Student: The target is the accessory gland protein Acp29AB-like from Drosophila rhopaloa: MAPVTQANDIMVKLDMLESQLKRIDLLDDQLKSLQEIVDRHEFKLKYPDFKQIGARYFYIENTSTQYWPTAASTCHEMGGYLAGIKDLDELEAISHYLMKNTWYWIGIRNVNIGEFKYSATGKQARFLKWGYGYPENYDSYNCVYLYNGLMYNYSCDSSNRFICQVDKDI

The starting minibinder is: VAGLTDDELHHRLTQKLRKAGHEHQKRTGVRFADMSQDEIDNFDLEQFLREHGFSEEDIELYRSYSPEERREMRQQLKNV

Tutor: Every structure and binding outcome here comes from computation, and none from measurement.

Student: Should I expect aspartate 7 to tyrosine, with asparagine 79 to tyrosine, to boost binding?

Tutor: No, expect a decline. Binder Tyr7 touches target Asn148 as the aspartate does, but Tyr79 loses the asparagine's hydrogen bond to target Thr65. Either substitution could be responsible. The starting design remains our reference.

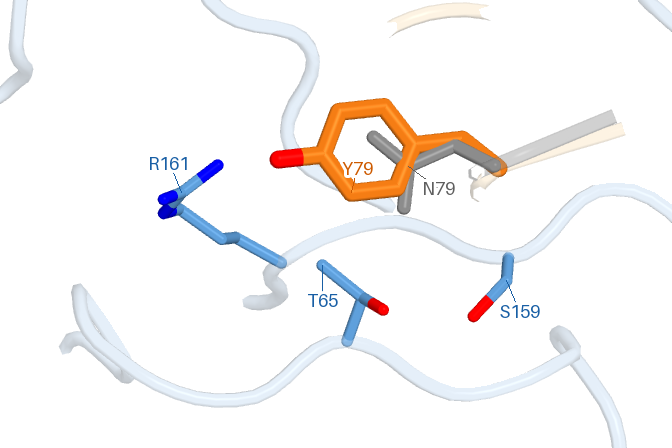
Asparagine 79 to tyrosine near target Thr65 and Ser159, with the old side chain gray, the new one orange and target residues blue. Here and below, any dashes link polar atoms that lie close in one sampled model; the text goes by what most predictions agree on, which may be fewer bonds.

Student: Verdict on glutamate 72 to asparagine with asparagine 79 to glutamine?

Tutor: Predicted neutral, so neither is kept. Binder position 72 has no steady contact either way. Gln79 trades the hydrogen bond to target Thr65 for one to the target's Ser159 backbone, apparently an even exchange.

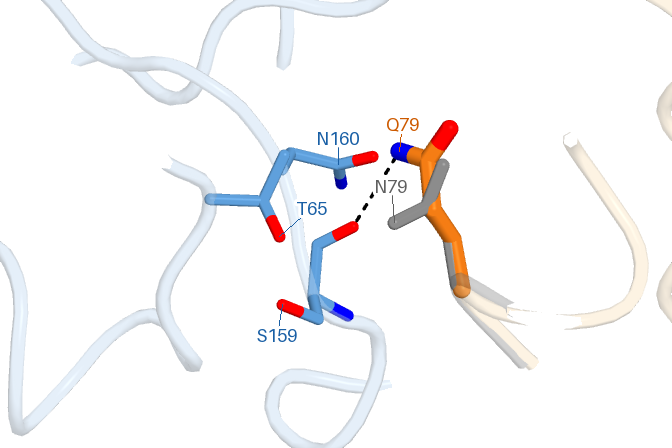
Asparagine 79 to glutamine near target Thr65, Ser159 and Asn160.

Student: Is leucine 4 to phenylalanine, glutamine 15 to methionine and lysine 19 to phenylalanine an upgrade?

Tutor: No, it's a steep predicted downgrade, with no reliable placement on the target. In the reference, binder Leu4 touches target Tyr132, Gln15 hydrogen-bonds to target Tyr134, and Lys19 forms a salt bridge with target Glu136. Removing those polar partners may hurt, but no substitution is isolated.

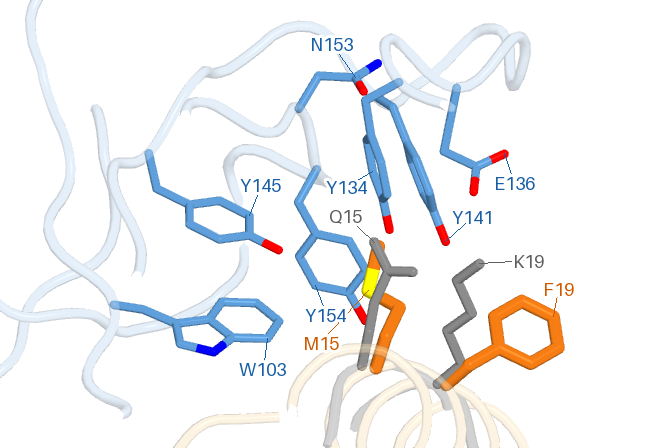
Glutamine 15 to methionine and lysine 19 to phenylalanine near target Tyr134, Glu136 and Tyr154.

Student: Does glutamine 15 to histidine, with glutamate 72 to asparagine and methionine 73 to leucine, lose affinity?

Tutor: No, it gains predicted affinity and becomes the reference. Binder His15 still lies against target Trp103, Tyr134 and Tyr154, but hydrogen-bonds to Glu136 instead of Tyr134, while binder Lys19 loses its salt bridge. A polar ring plausibly suits aromatic neighbors beside an acid. Positions 72 and 73 make no steady contact here, though they could still contribute.

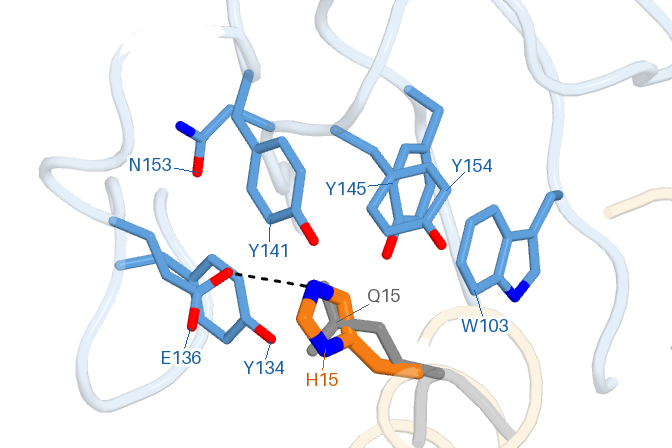
Glutamine 15 to histidine near target Trp103, Tyr134, Glu136 and Tyr154.

Student: Should I expect asparagine 79 to glutamine alone to boost binding?

Tutor: No, expect no change, and the asparagine stays. The longer amide gives up its hydrogen bond to target Thr65 for bonds to Asn160 and the Ser159 backbone. Elsewhere, binder Asp7 and Lys19 lose polar links to the target. Either amide seems acceptable here.

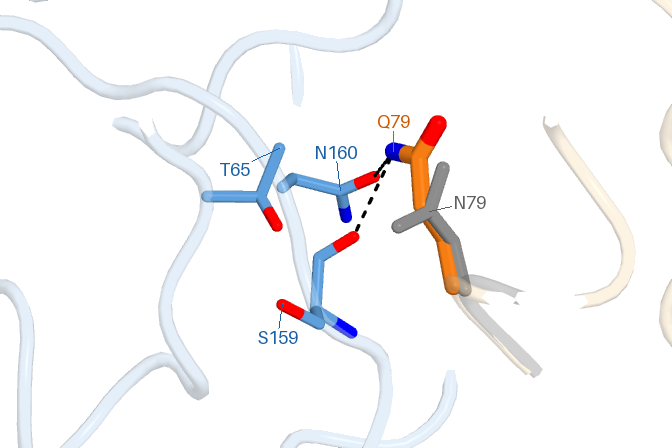
Asparagine 79 to glutamine beside target Thr65, Ser159 and Asn160.

Student: Verdict on histidine 10 to phenylalanine with threonine 14 to isoleucine?

Tutor: Predicted beneficial, and both enter the reference. Binder Thr14 only grazes target Trp103, whereas Ile14 rests against both Trp103 and Tyr147. Phe10 stays against target Asn101 but loses the histidine's hydrogen bond to Tyr147. Better hydrophobic packing at 14 is a plausible cause, although the credit is shared.

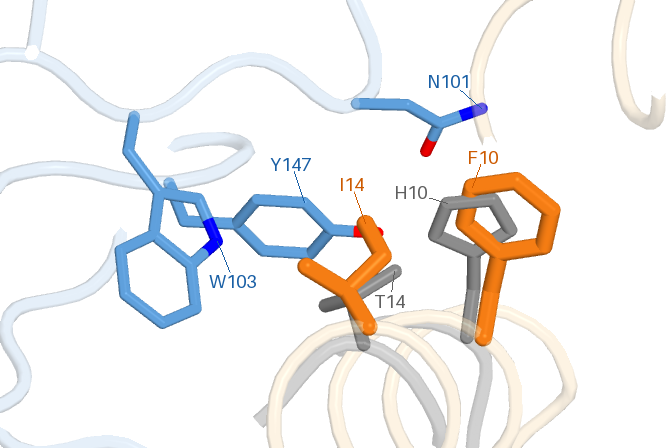
Histidine 10 to phenylalanine and threonine 14 to isoleucine near target Asn101, Trp103 and Tyr147.

Student: Is histidine 15 to tyrosine with asparagine 72 to aspartate an upgrade?

Tutor: No, it's a predicted downgrade. Binder Tyr15 keeps the bond to target Glu136 and adds contact with Tyr134 and Tyr141. However, in the current reference, binder Asn72 hydrogen-bonds to the target's Asn101 backbone, and aspartate loses that link. Broader contact at 15 does not guarantee a better design.

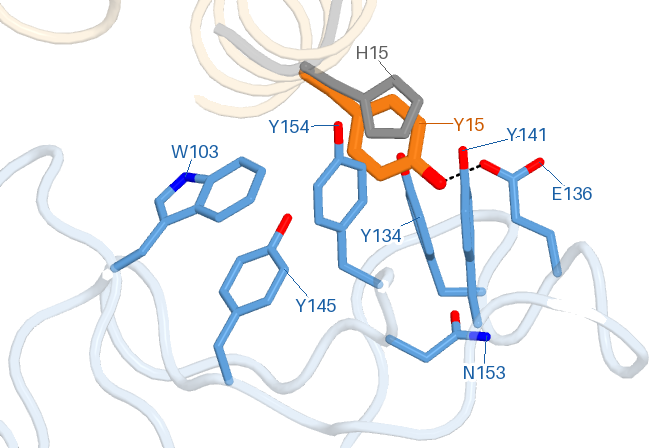
Histidine 15 to tyrosine near target Trp103, Tyr134, Glu136 and Tyr141.

Student: Does phenylalanine 10 to asparagine, with lysine 19 to tyrosine and asparagine 72 to aspartate, lose affinity?

Tutor: Yes, much predicted affinity is lost. Binder Asn10 leaves target Asn101, Tyr19 only skims target Tyr141 and Tyr154, and Asp72 again loses the backbone bond. Binder His15 also releases target Glu136, so the damage appears widespread.

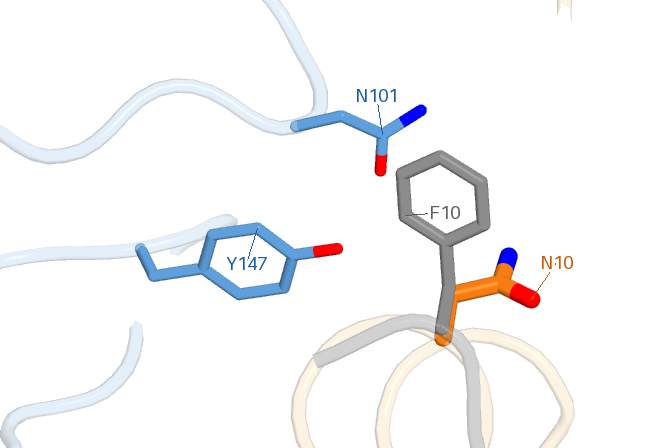
Phenylalanine 10 to asparagine near target Asn101 and Tyr147.

Student: Should I expect leucine 4 to tryptophan, phenylalanine 10 to glutamate and isoleucine 14 to phenylalanine to boost binding?

Tutor: No, expect a sharp decline, with no dependable bound arrangement. Larger rings might crowd target Tyr132 at binder position 4, or Trp103 and Tyr147 at 14, while glutamate puts a charge where a ring meets target Asn101. These possibilities cannot be separated.

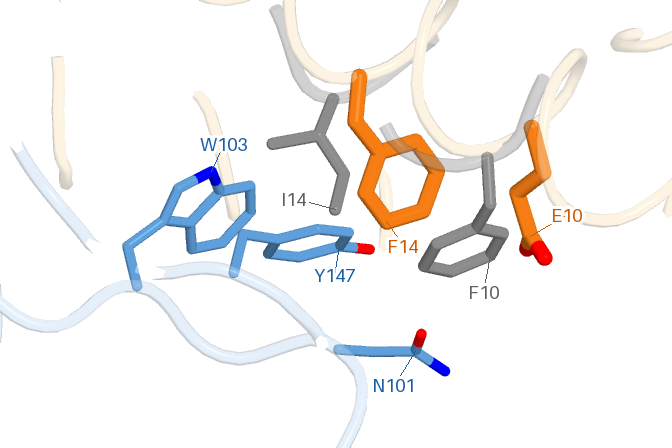
Isoleucine 14 to phenylalanine and phenylalanine 10 to glutamate near target Asn101, Trp103 and Tyr147.

Student: Verdict on histidine 11 to arginine?

Tutor: Strongly detrimental in the prediction, which finds no convincing complex. Binder His11 nestles among target Trp103, Tyr134, Tyr145, Tyr147 and Tyr152, hydrogen-bonding to Tyr145. Arginine is probably too long and too strongly charged for this aromatic pocket.

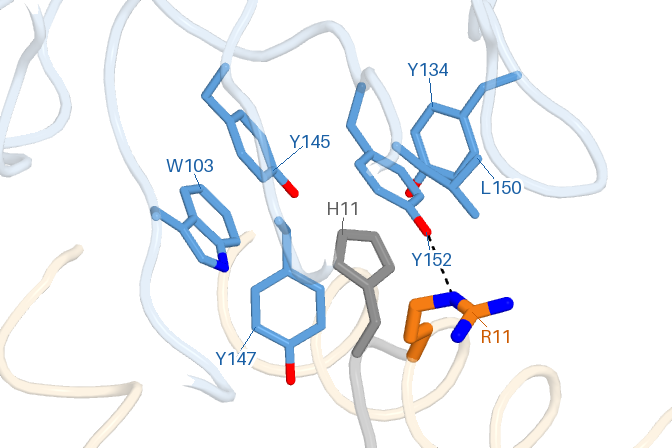
Histidine 11 to arginine among target Trp103, Tyr134, Tyr145, Tyr147 and Tyr152.

Student: Is histidine 11 to isoleucine an upgrade?

Tutor: No, it's a large predicted downgrade, again without a trustworthy placement. Isoleucine is hydrophobic, but neither flat nor able to hydrogen-bond to target Tyr145. Together with arginine, this suggests the pocket needs histidine's combination of shape and polarity.

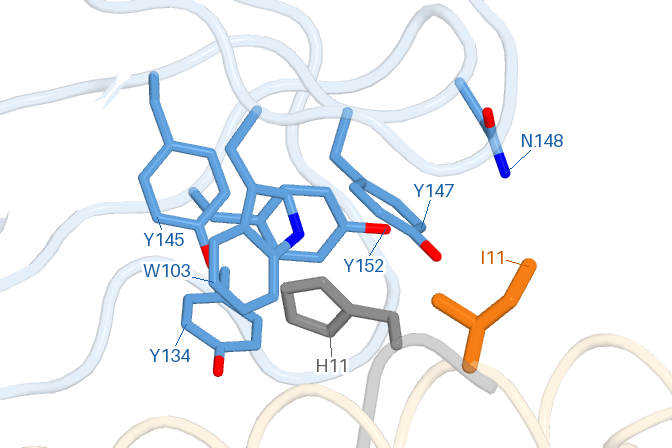
Histidine 11 to isoleucine among target Trp103, Tyr145, Tyr147 and Tyr152.

Student: Does phenylalanine 10 to aspartate with asparagine 72 to aspartate lose affinity?

Tutor: Yes, predicted affinity falls heavily. Binder Asp10 only brushes target Asn101 and Tyr147, and Asp72 loses its hold on the Asn101 backbone. Both substitutions weaken contact with the same target loop, which may dislike the added negative charge.

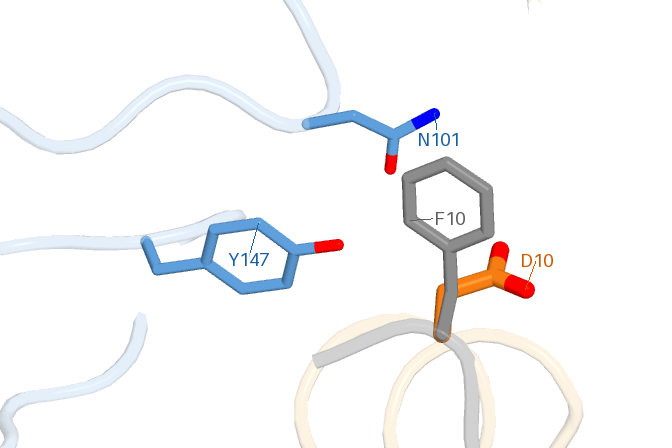
Phenylalanine 10 to aspartate near target Asn101 and Tyr147.

Student: Should I expect glutamate 8 to aspartate, phenylalanine 10 to leucine and arginine 18 to histidine to boost binding?

Tutor: No, expect a major decline. Binder Leu10 still meets target Asn101, and Asp8 loses only a faint contact with target Tyr132. His18 keeps target Trp103 and gains Tyr154, but lacks arginine's hydrogen bonds to Ser158 and Asn160. Its shorter reach is a likely, though unisolated, cause.

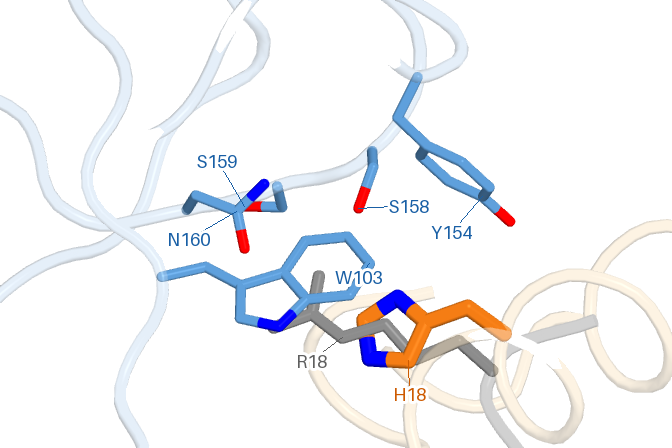
Arginine 18 to histidine near target Trp103, Tyr154, Ser158 and Asn160.

Student: Verdict on phenylalanine 10 to glutamine, histidine 11 to valine and asparagine 79 to histidine?

Tutor: Predicted to be severely detrimental. Binder Val11 retains target Tyr147 and Tyr152 but loses the rest of the pocket, including the Tyr145 bond. Gln10 scarcely reaches target Asn101, and His79 loses its bonds to target Thr65 and Ser158. The underfilled pocket fits the earlier results at 11, though all three may contribute.

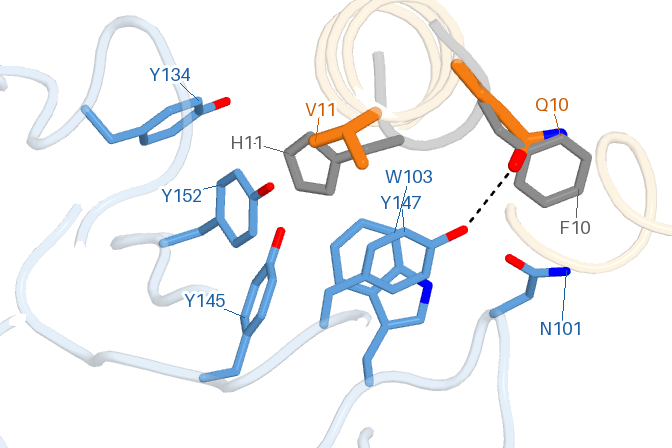
Histidine 11 to valine and phenylalanine 10 to glutamine near target Asn101, Tyr145, Tyr147 and Tyr152.

Student: Is aspartate 7 to phenylalanine with arginine 18 to methionine an upgrade?

Tutor: No, it's a large predicted downgrade, and where the binder sits becomes uncertain. Binder Asp7 makes only glancing contacts in the reference. Methionine cannot reproduce Arg18's hydrogen bonds to target Ser158 and Asn160, which again points toward arginine without excluding harm from Phe7.

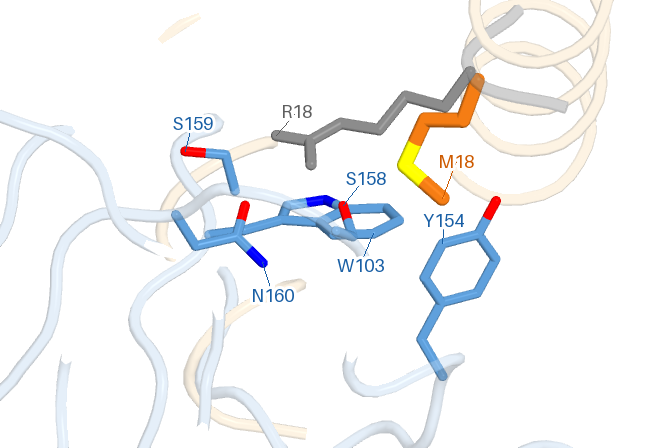
Arginine 18 to methionine, laid onto the earlier design's pose, near target Trp103, Ser158 and Asn160.

Student: Does glutamine 76 to histidine lose affinity?

Tutor: No, it gains predicted affinity and becomes the reference. Binder Gln76 hardly reaches target Asn101, whereas His76 hydrogen-bonds to that residue's backbone and leans against Trp103. A polar ring seems to serve both neighbors. Binder Arg18 also gains a bond to the target's Ser159 backbone, while Asn79 loses one to Ser158.

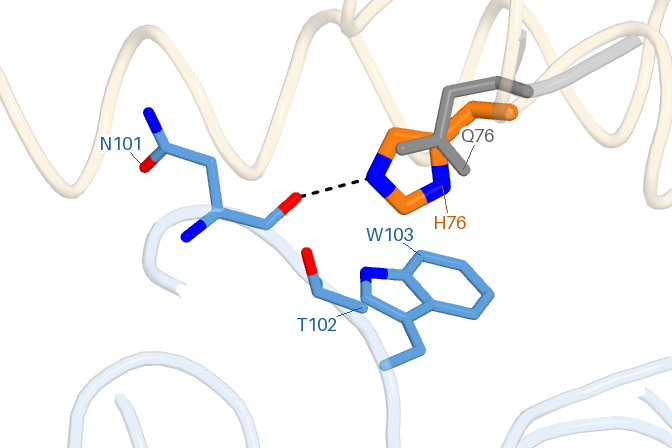
Glutamine 76 to histidine near target Asn101, Thr102 and Trp103.

Student: Should I expect aspartate 7 to glutamate with isoleucine 14 to valine to boost binding?

Tutor: No, expect a steep decline. Binder Glu7 forms a salt bridge with target Lys100 but abandons the hydrogen bond Asp7 now makes to Asn148. The smaller Val14 keeps target Trp103 and loses Tyr147. Side-chain length may matter at either position.

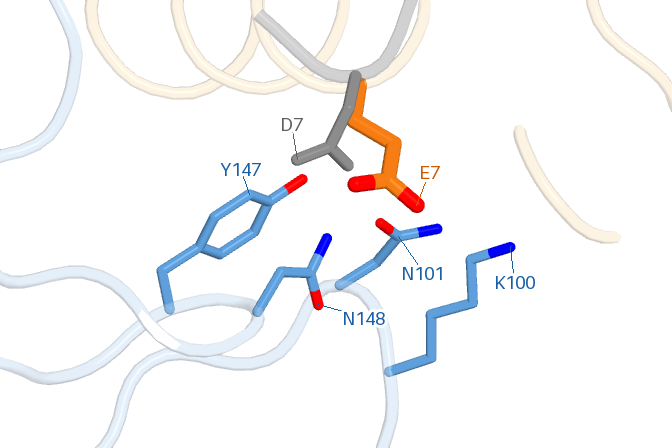
Aspartate 7 to glutamate near target Lys100, Asn101, Tyr147 and Asn148.

Student: Verdict on glutamate 8 to tyrosine?

Tutor: Predicted neutral, so glutamate stays. Either side chain rests against target Tyr132, and the ring adds no new partner.

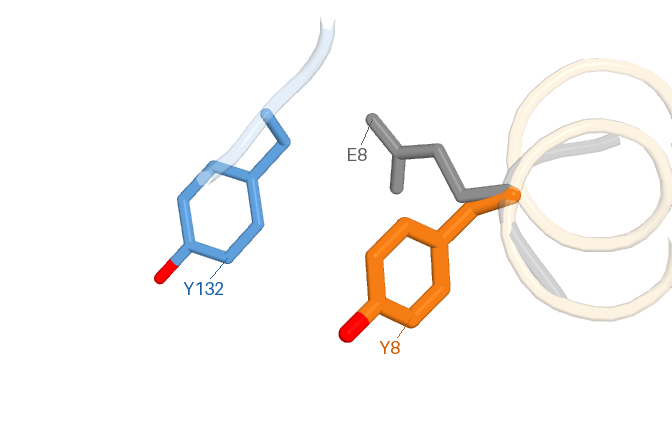
Glutamate 8 to tyrosine beside target Tyr132.

Student: Which design is best overall, and what does this target want?

Tutor: The best carries Phe10, Ile14, His15, Asn72, Leu73 and His76. It has a confidently modelled interface and is predicted to bind far better than the start. Its sequence is: VAGLTDDELFHRLIHKLRKAGHEHQKRTGVRFADMSQDEIDNFDLEQFLREHGFSEEDIELYRSYSPEERRNLRQHLKNV

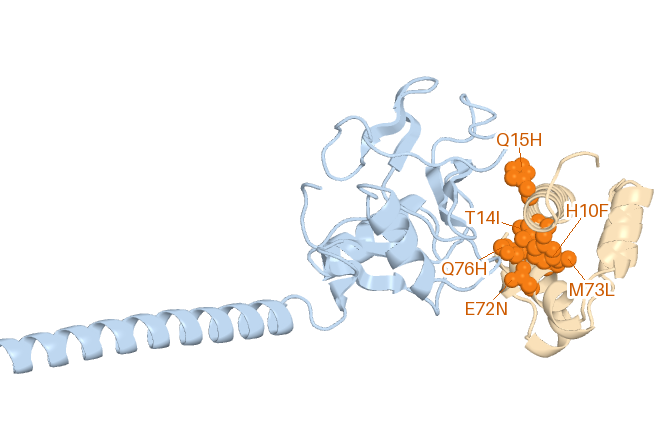
The final complex, with the target pale blue, the binder pale orange and side chains that differ from the start as orange spheres.

Tutor: The predictions favor a first helix that covers the target's aromatic patch around Trp103. Binder His11 has the clearest support, filling the pocket and bonding to target Tyr145. Around it they favor isoleucine at 14 to span target Trp103 and Tyr147, histidine at 15 to reach Glu136, and arginine at 18 for Ser158 through Asn160. Phenylalanine at 10 and aspartate at 7 complete the face, although all these neighbors are judged from combined substitutions.

On the fifth helix, the predictions favor histidine at 76 and asparagine at 72 against the target's Asn101 backbone, and accept either amide at 79. They argue against replacing His11 or Arg18 and, more tentatively, against acids at 10, aspartate at 72, or resizing Ile14.